User: What is the target?

Expert: It is adenosylcobinamide kinase from Bacillota, an enzyme of vitamin B12 biosynthesis, possibly represented here by a single domain. The site combines helical residues, including Pro24, Asp25, Glu33, Trp34, Ile55 and His58, with loop residues such as Val27 through Arg30 and Arg59.

User: The target sequence is: MVLIIGGAYQGKTEAALEIAGKEPDRVMNRVHEWIRGRMEAGADQDEIRDELFAIAEHRKDMIFVADEIGCGIVPVDAFERKYRETAGRILCDLAKQADEVYRVVAGIPGKIKG

The starting binder, a 113-residue nanobody, is: QVQLQESGGGLVQPGGSLRLSCAASGTIIDPIGMGWYRQAPGKERELVASIMWDGETYYAESVEGRFTISRDNVKNTLYLQMNSLKPEDTAMYYCRDSVKGSWGQGTQVTVSS

Predicted complex (target, then binder):
Amino acid sequence: MVLIIGGAYQGKTEAALEIAGKEPDRVMNRVHEWIRGRMEAGADQDEIRDELFAIAEHRKDMIFVADEIGCGIVPVDAFERKYRETAGRILCDLAKQADEVYRVVAGIPGKIKG
Amino acid sequence: QVQLQESGGGLVQPGGSLRLSCAASGTIIDPIGMGWYRQAPGKERELVASIMWDGETYYAESVEGRFTISRDNVKNTLYLQMNSLKPEDTAMYYCRDSVKGSWGQGTQVTVSS
Repeated sequence: MVLIIGGAYQGKTEAALEIAGKEPDRVMNRVHEWIRGRMEAGADQDEIRDELFAIAEHRKDMIFVADEIGCGIVPVDAFERKYRETAGRILCDLAKQADEVYRVVAGIPGKIKG
Repeated sequence: QVQLQESGGGLVQPGGSLRLSCAASGTIIDPIGMGWYRQAPGKERELVASIMWDGETYYAESVEGRFTISRDNVKNTLYLQMNSLKPEDTAMYYCRDSVKGSWGQGTQVTVSS
């Protein structure tokens, strides 16, 4: 699968759609927010990671899009600290499994793996 | 295994409207994403519209502004509202689950004077 990362509002979804071409249903956007929603529903890191890996195993040409989490000020709220850690660890696991990884800065994708 | 069933097709005059529905039977459809595809006689199946897990939508250029995809997660139903229909919209319309790749059986849309 392909992983696309970068800061918020950097044009990651647009880059993913260019890679997807005529198959925009390959794109799972905002995976970092999907992770947050799963955590709010009581899922732990291993459950969330296994769900994303199962998606990638079932559809091997998936394109995952996520904001980079963990830059900036450490949150005061305990949930936000756990989210930052959980999302960061899961995205690292995705990047290790991915065939290609792109980082998008100011609308410009740069391949960093693959 | 999820079985997808399309409905709402039919014969309509140019400029008319139809609303397609796609209902799941059996196991709940994977919530990650869904889409509508169409295939005209002698042509390849093409994407018409898709909706992502967070509600973000994408449309083929040929239907943008005329068609609207939507999803009712309570009813587990995908919709395609088709307005300002043209003869070139004539095709068999299919819904598809984006992760599992499941297809419906199709519903015919025919736009003719």

How do they meet?

Expert: Numbering runs sequentially along each chain, without an antibody scheme. The binder's CDR1 rests on target Met28 and Ile55, CDR2 reaches Leu17 and the stretch from Val27 to Trp34, and CDR3 meets Asp25, Ile55, His58 and Arg59. The framework touches target Pro24 and Asp25. All structures and outcomes here come from computational prediction, and none is confirmed by experiment. Each trial is compared with the parent, the best design up to that point.

User: What does M52Q in CDR2 do?

Expert: Predicted affinity holds level, so the parent stays. Binder Met52 lies against target Val27 and Asn29, whereas glutamine hydrogen-bonds to the Val27 backbone. The polar contact may roughly repay the lost packing.

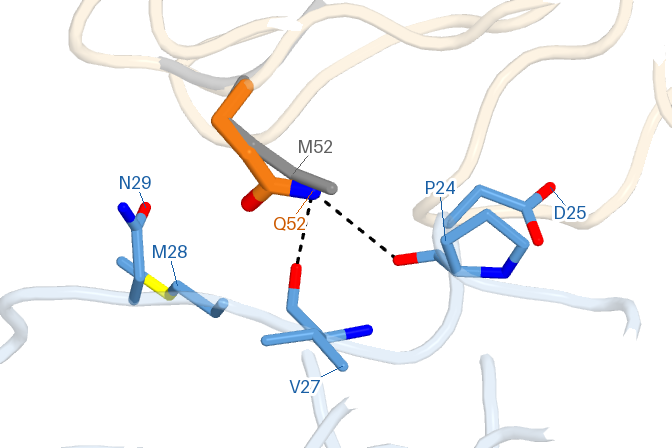
M52Q is shown near target Val27, Met28 and Asn29, with the old side chain gray, the new one orange and target residues blue. The close-ups each come from a single predicted structure, whose polar contacts are dashed; the text goes by what most predictions agree on, which may be fewer bonds.

User: And D54F, in the same loop?

Expert: The modelled interaction gets weaker, and the mutation is dropped. Binder Asp54 hydrogen-bonds to target Asn29 and forms a salt bridge with Arg30. Phenylalanine can do neither, a likely reason for the decline, although the variant's placement is too uncertain to read contacts from.

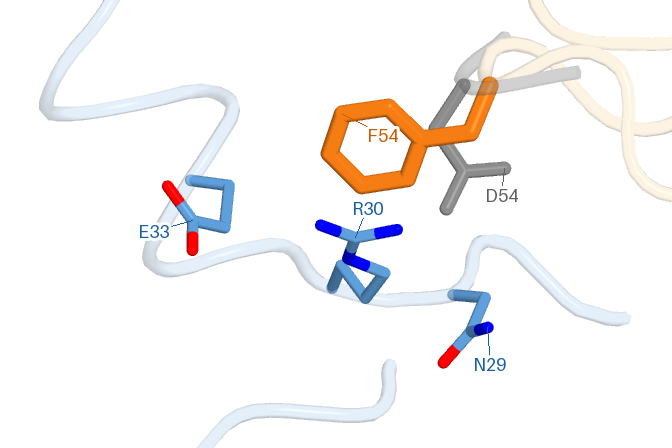
D54F is shown with target Asn29, Arg30 and Glu33.

User: How does G101R in CDR3 fare?

Expert: It is predicted to be tolerated, without displacing the parent. Binder Gly101 has no consistent contact, and arginine only grazes target His58, apparently too lightly to matter.

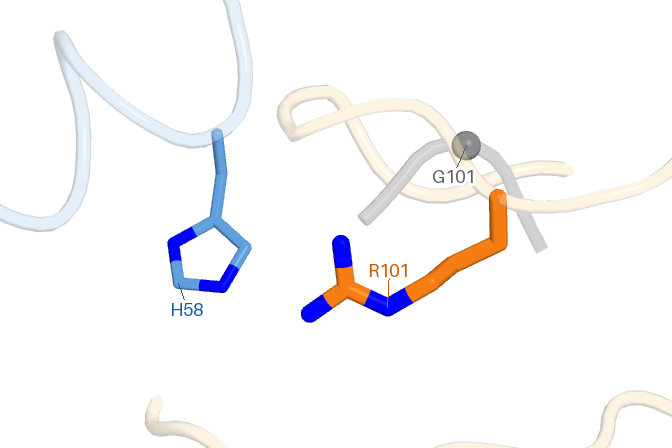
G101R is shown with target His58.

User: What about S98G, also in CDR3?

Expert: The prediction is essentially unchanged, and serine stays. Binder Ser98 sits against target Asp25 and hydrogen-bonds through its backbone to Arg59, while glycine merely brushes Arg59 and Met62. The contacts do not explain why this costs so little.

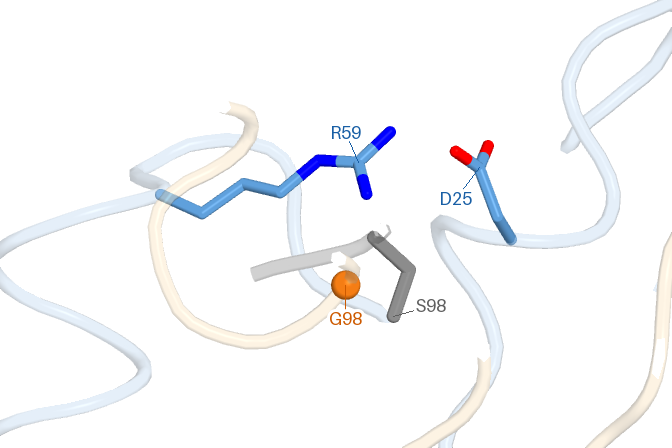
S98G is shown with target Asp25 and Arg59.

User: What happens with P31L/K100Y, in CDR1 and CDR3?

Expert: The pair comes out ahead in the prediction and enters the parent. Binder Pro31 has no stable contact, but Leu31 makes a backbone hydrogen bond to target Trp34. Binder Tyr100 keeps lysine's packing against target His58, though not its backbone hydrogen bond, and binder Ile32 loses target Met28 and Ile55. Replacing proline may free the backbone, and an aromatic ring may suit histidine, but neither mutation can be credited alone.

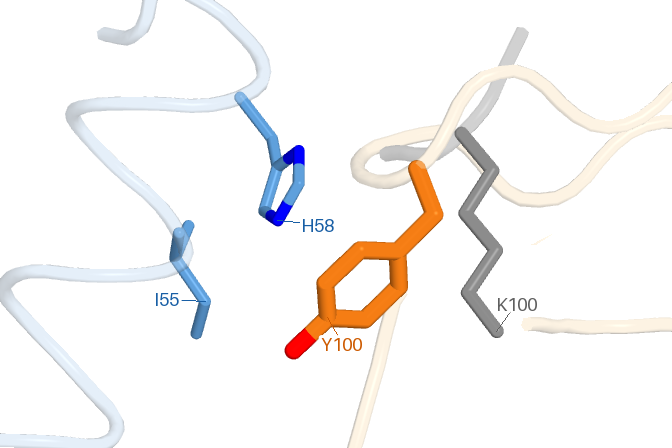
K100Y is shown with target Ile55 and His58.

User: What does S50N do in CDR2?

Expert: Predicted affinity rises, and Asn50 is carried forward. Binder Ser50 hardly reaches target Pro24, while asparagine settles against Asp25. Its longer polar side chain plausibly closes a gap beside that acidic residue.

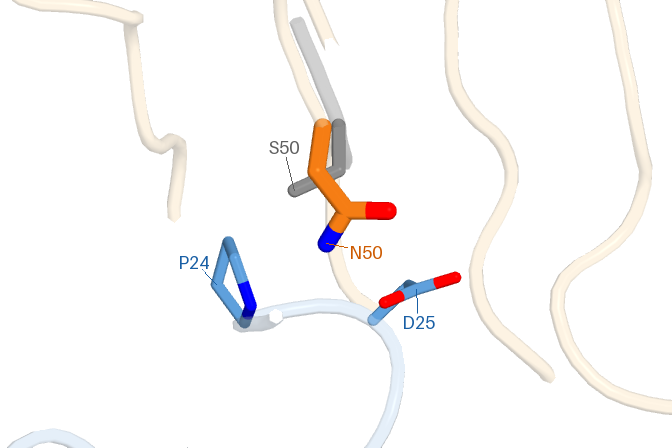
S50N is shown with target Pro24 and Asp25.

User: And N50H/V99W, in CDR2 and CDR3?

Expert: The pair ties with the parent by the score and is not kept. Binder His50 adds target Pro24 to the Asp25 contact. Binder Trp99 retains valine's contact with target Ile55 and adds packing and a backbone hydrogen bond with His58. Binder Leu31, Ile32 and Met52 also gain target Ile55, Met62 and Leu17, respectively.

However, binder Tyr37 and Ser98 lose their hydrogen bonds to target Asp25 and Arg59, and binder Tyr100 leaves His58. The larger side chains seem to redistribute contacts for no net benefit.

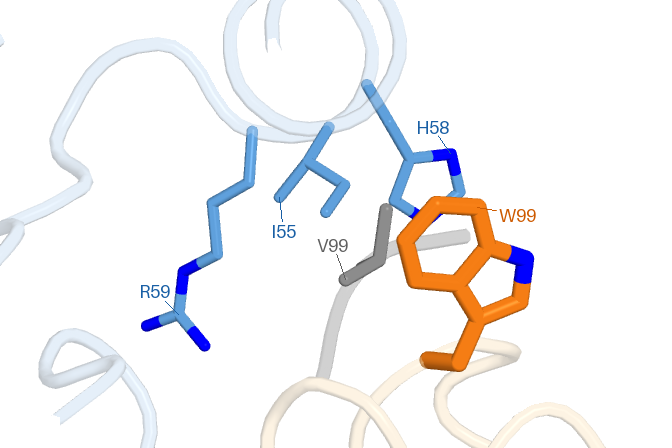
V99W is shown with target Ile55, His58 and Arg59.

User: How about Y58F in CDR2?

Expert: The modelled interaction is about as strong as before, so tyrosine remains. In this parent, binder Tyr58 lies against target Pro24, and phenylalanine does the same. The hydroxyl appears dispensable.

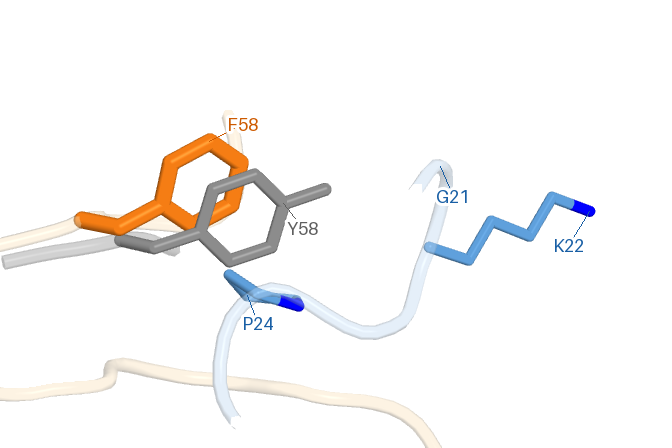
Y58F is shown with target Gly21, Lys22 and Pro24.

User: What does D54E do?

Expert: It is inferior by the score, and aspartate stays. Binder Glu54 still hydrogen-bonds to target Asn29 and rests against Asn29 and Arg30, but the salt bridge disappears. The extra methylene probably moves the carboxylate out of position, so the same charge is not enough.

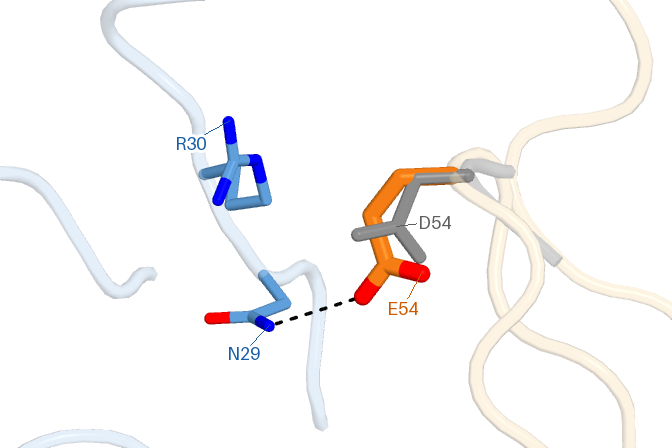
D54E is shown with target Asn29 and Arg30.

User: What about N50S/E56K, both in CDR2?

Expert: Predicted affinity falls sharply, and both are discarded. In the parent, binder Asn50 contacts target Asp25 and binder Glu56 skims Asn29, but the variant cannot be placed reliably. Serine undoes an earlier gain, and lysine may be unwelcome in a loop facing target Arg30. Their shares of the loss cannot be separated.

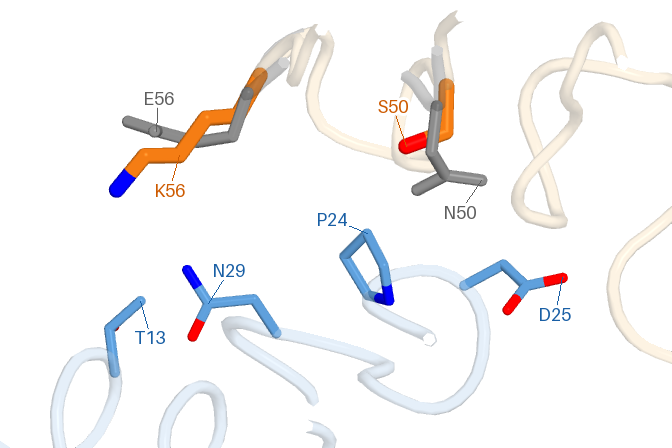
N50S/E56K is shown with target Thr13, Pro24, Asp25 and Asn29.

User: And L31V in CDR1?

Expert: It draws level in the prediction, leaving leucine in place. Binder Leu31 now leans on target Trp34, while the shorter valine makes no lasting contact. That packing seems to contribute little.

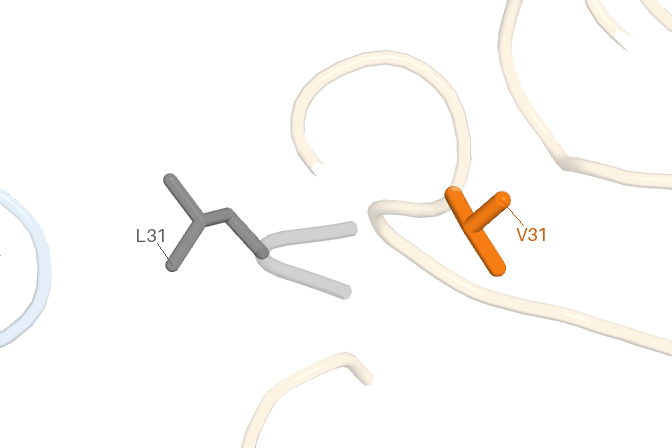
L31V is shown with the old binder laid onto the new pose and no target residue close enough to draw.

User: How does W53F in CDR2 fare?

Expert: It is predicted to be severely damaging, so tryptophan stays. Binder Trp53 hydrogen-bonds to the backbone of target Asn29 and nestles against Arg30, Glu33 and Trp34. Phenylalanine keeps only Trp34. Its smaller ring covers less surface and lacks the indole NH donor, which probably explains the loss.

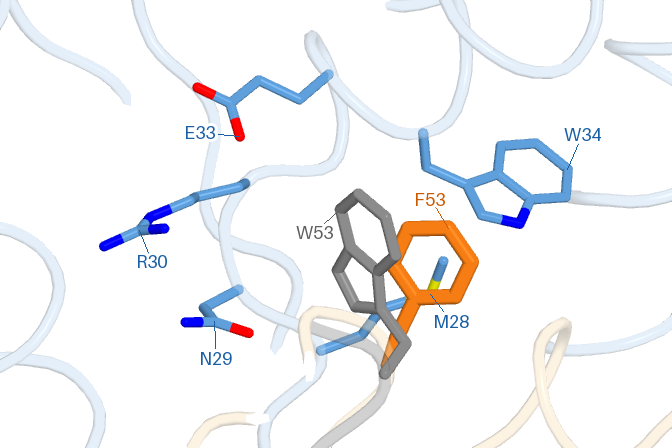
W53F is shown with target Met28, Asn29, Arg30, Glu33 and Trp34.

User: What happens with Y58D?

Expert: The modelled interaction gets much weaker, and the parent is retained. Binder Tyr58 covers target Pro24, which aspartate scarcely reaches. Since phenylalanine is tolerated, the likely problem is trading a broad ring for a short, charged group beside nonpolar proline.

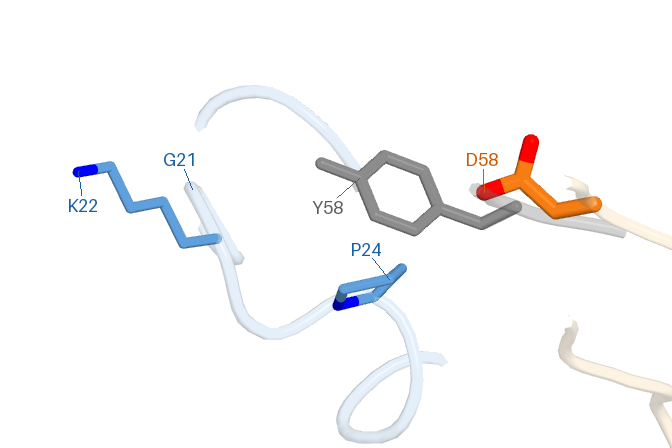
Y58D is shown with target Gly21, Lys22 and Pro24.

User: And S98R/Y100M in CDR3?

Expert: This pair comes out far behind in the prediction and is set aside. The parent's Ser98 contacts target Asp25 and Arg59, and its Tyr100 contacts His58, while the variant has no dependable pose. Arginine could crowd the site or repel target Arg59, and methionine removes a ring, but either or both may be responsible.

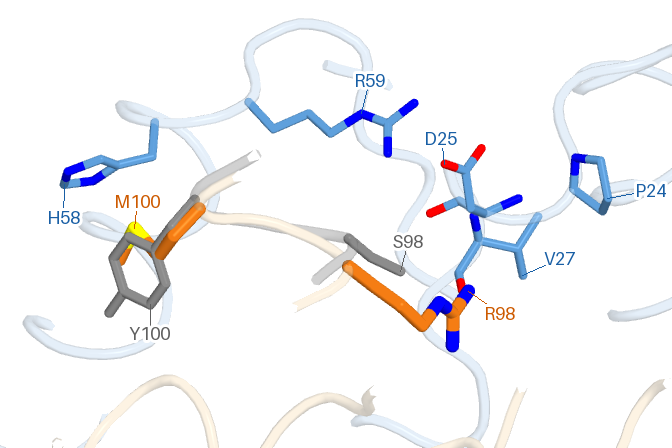
S98R/Y100M is shown with target Pro24, Asp25, Val27, His58 and Arg59.

User: What about D54W?

Expert: Predicted affinity falls steeply, and Asp54 remains. No trustworthy arrangement emerges for the variant. Tryptophan replaces the small carboxylate that engages target Asn29 and Arg30 with a bulky, neutral ring. Together with phenylalanine and glutamate, it suggests that this position needs both negative charge and short reach.

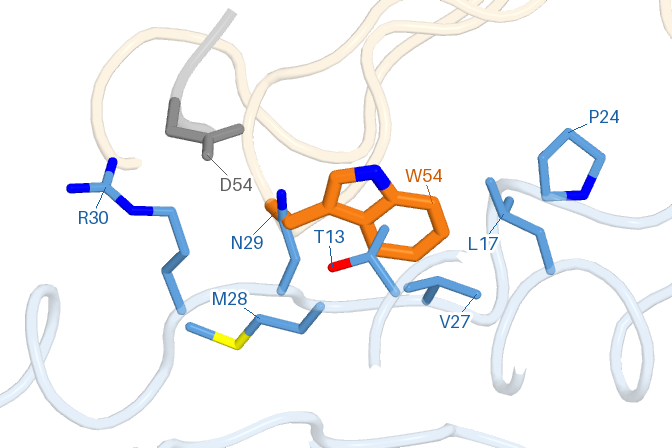
D54W is laid onto the earlier design's pose, with target residues including Val27, Met28, Asn29 and Arg30.

User: What does G101L do?

Expert: It is predicted to be advantageous and joins the parent. Where binder Gly101 makes no steady contact, leucine lies against target Arg59, plausibly along the hydrocarbon part of its side chain. Arginine at this position gives no gain in an earlier parent, which suggests that nonpolar character matters beyond added size.

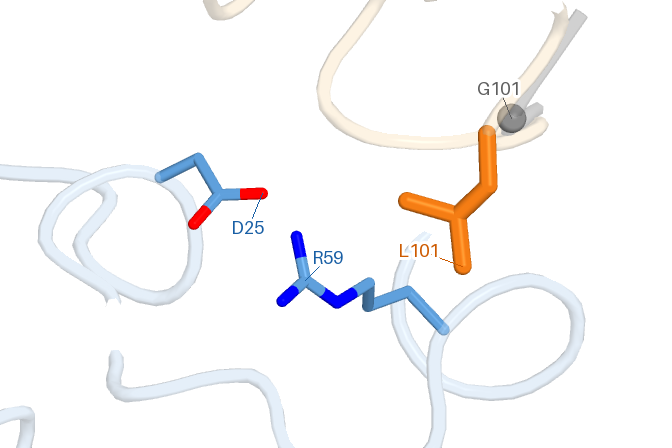
G101L is shown with target Asp25 and Arg59.

User: Which design is best overall?

Expert: The one carrying P31L/S50N/K100Y/G101L is far superior to the start by the score, and its interface is predicted with confidence. Its sequence is: QVQLQESGGGLVQPGGSLRLSCAASGTIIDLIGMGWYRQAPGKERELVANIMWDGETYYAESVEGRFTISRDNVKNTLYLQMNSLKPEDTAMYYCRDSVYLSWGQGTQVTVSS

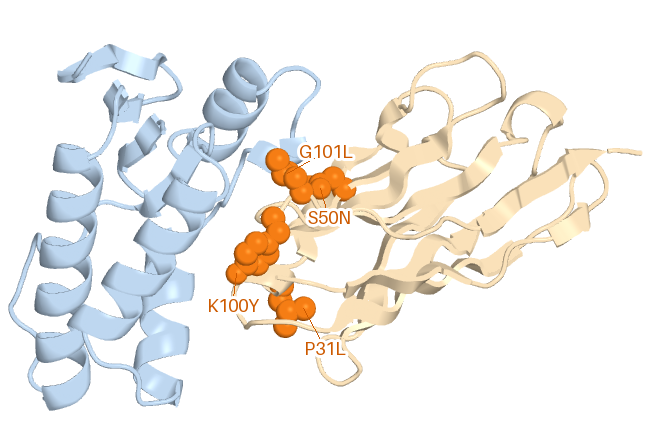
The final complex shows the target in pale blue, the binder in pale orange and side chains that differ from the start as orange spheres.

User: What does this target want from a binder?

Expert: The predictions favor a CDR2 built on Trp53, spanning target Met28 to Trp34, and Asp54, engaging target Asn29 and Arg30. They also favor an aromatic ring at binder position 58 over target Pro24, and asparagine over serine at 50, beside target Asp25.

In CDR3, they favor nonpolar Leu101 against target Arg59. Binder Tyr100 on target His58 belongs to the best design, though its benefit is seen only together with Leu31. Binder Ile32, Leu47 and Val99 supply further hydrophobic contacts. There is some latitude elsewhere, with valine tolerated at binder position 31, glutamine at 52 and glycine at 98.

The predictions argue against shrinking the ring at 53, lengthening the acid or adding an aromatic at 54, and placing aspartate at 58. They also disfavor N50S/E56K and S98R/Y100M as pairs, without showing that the added positive charge is the cause.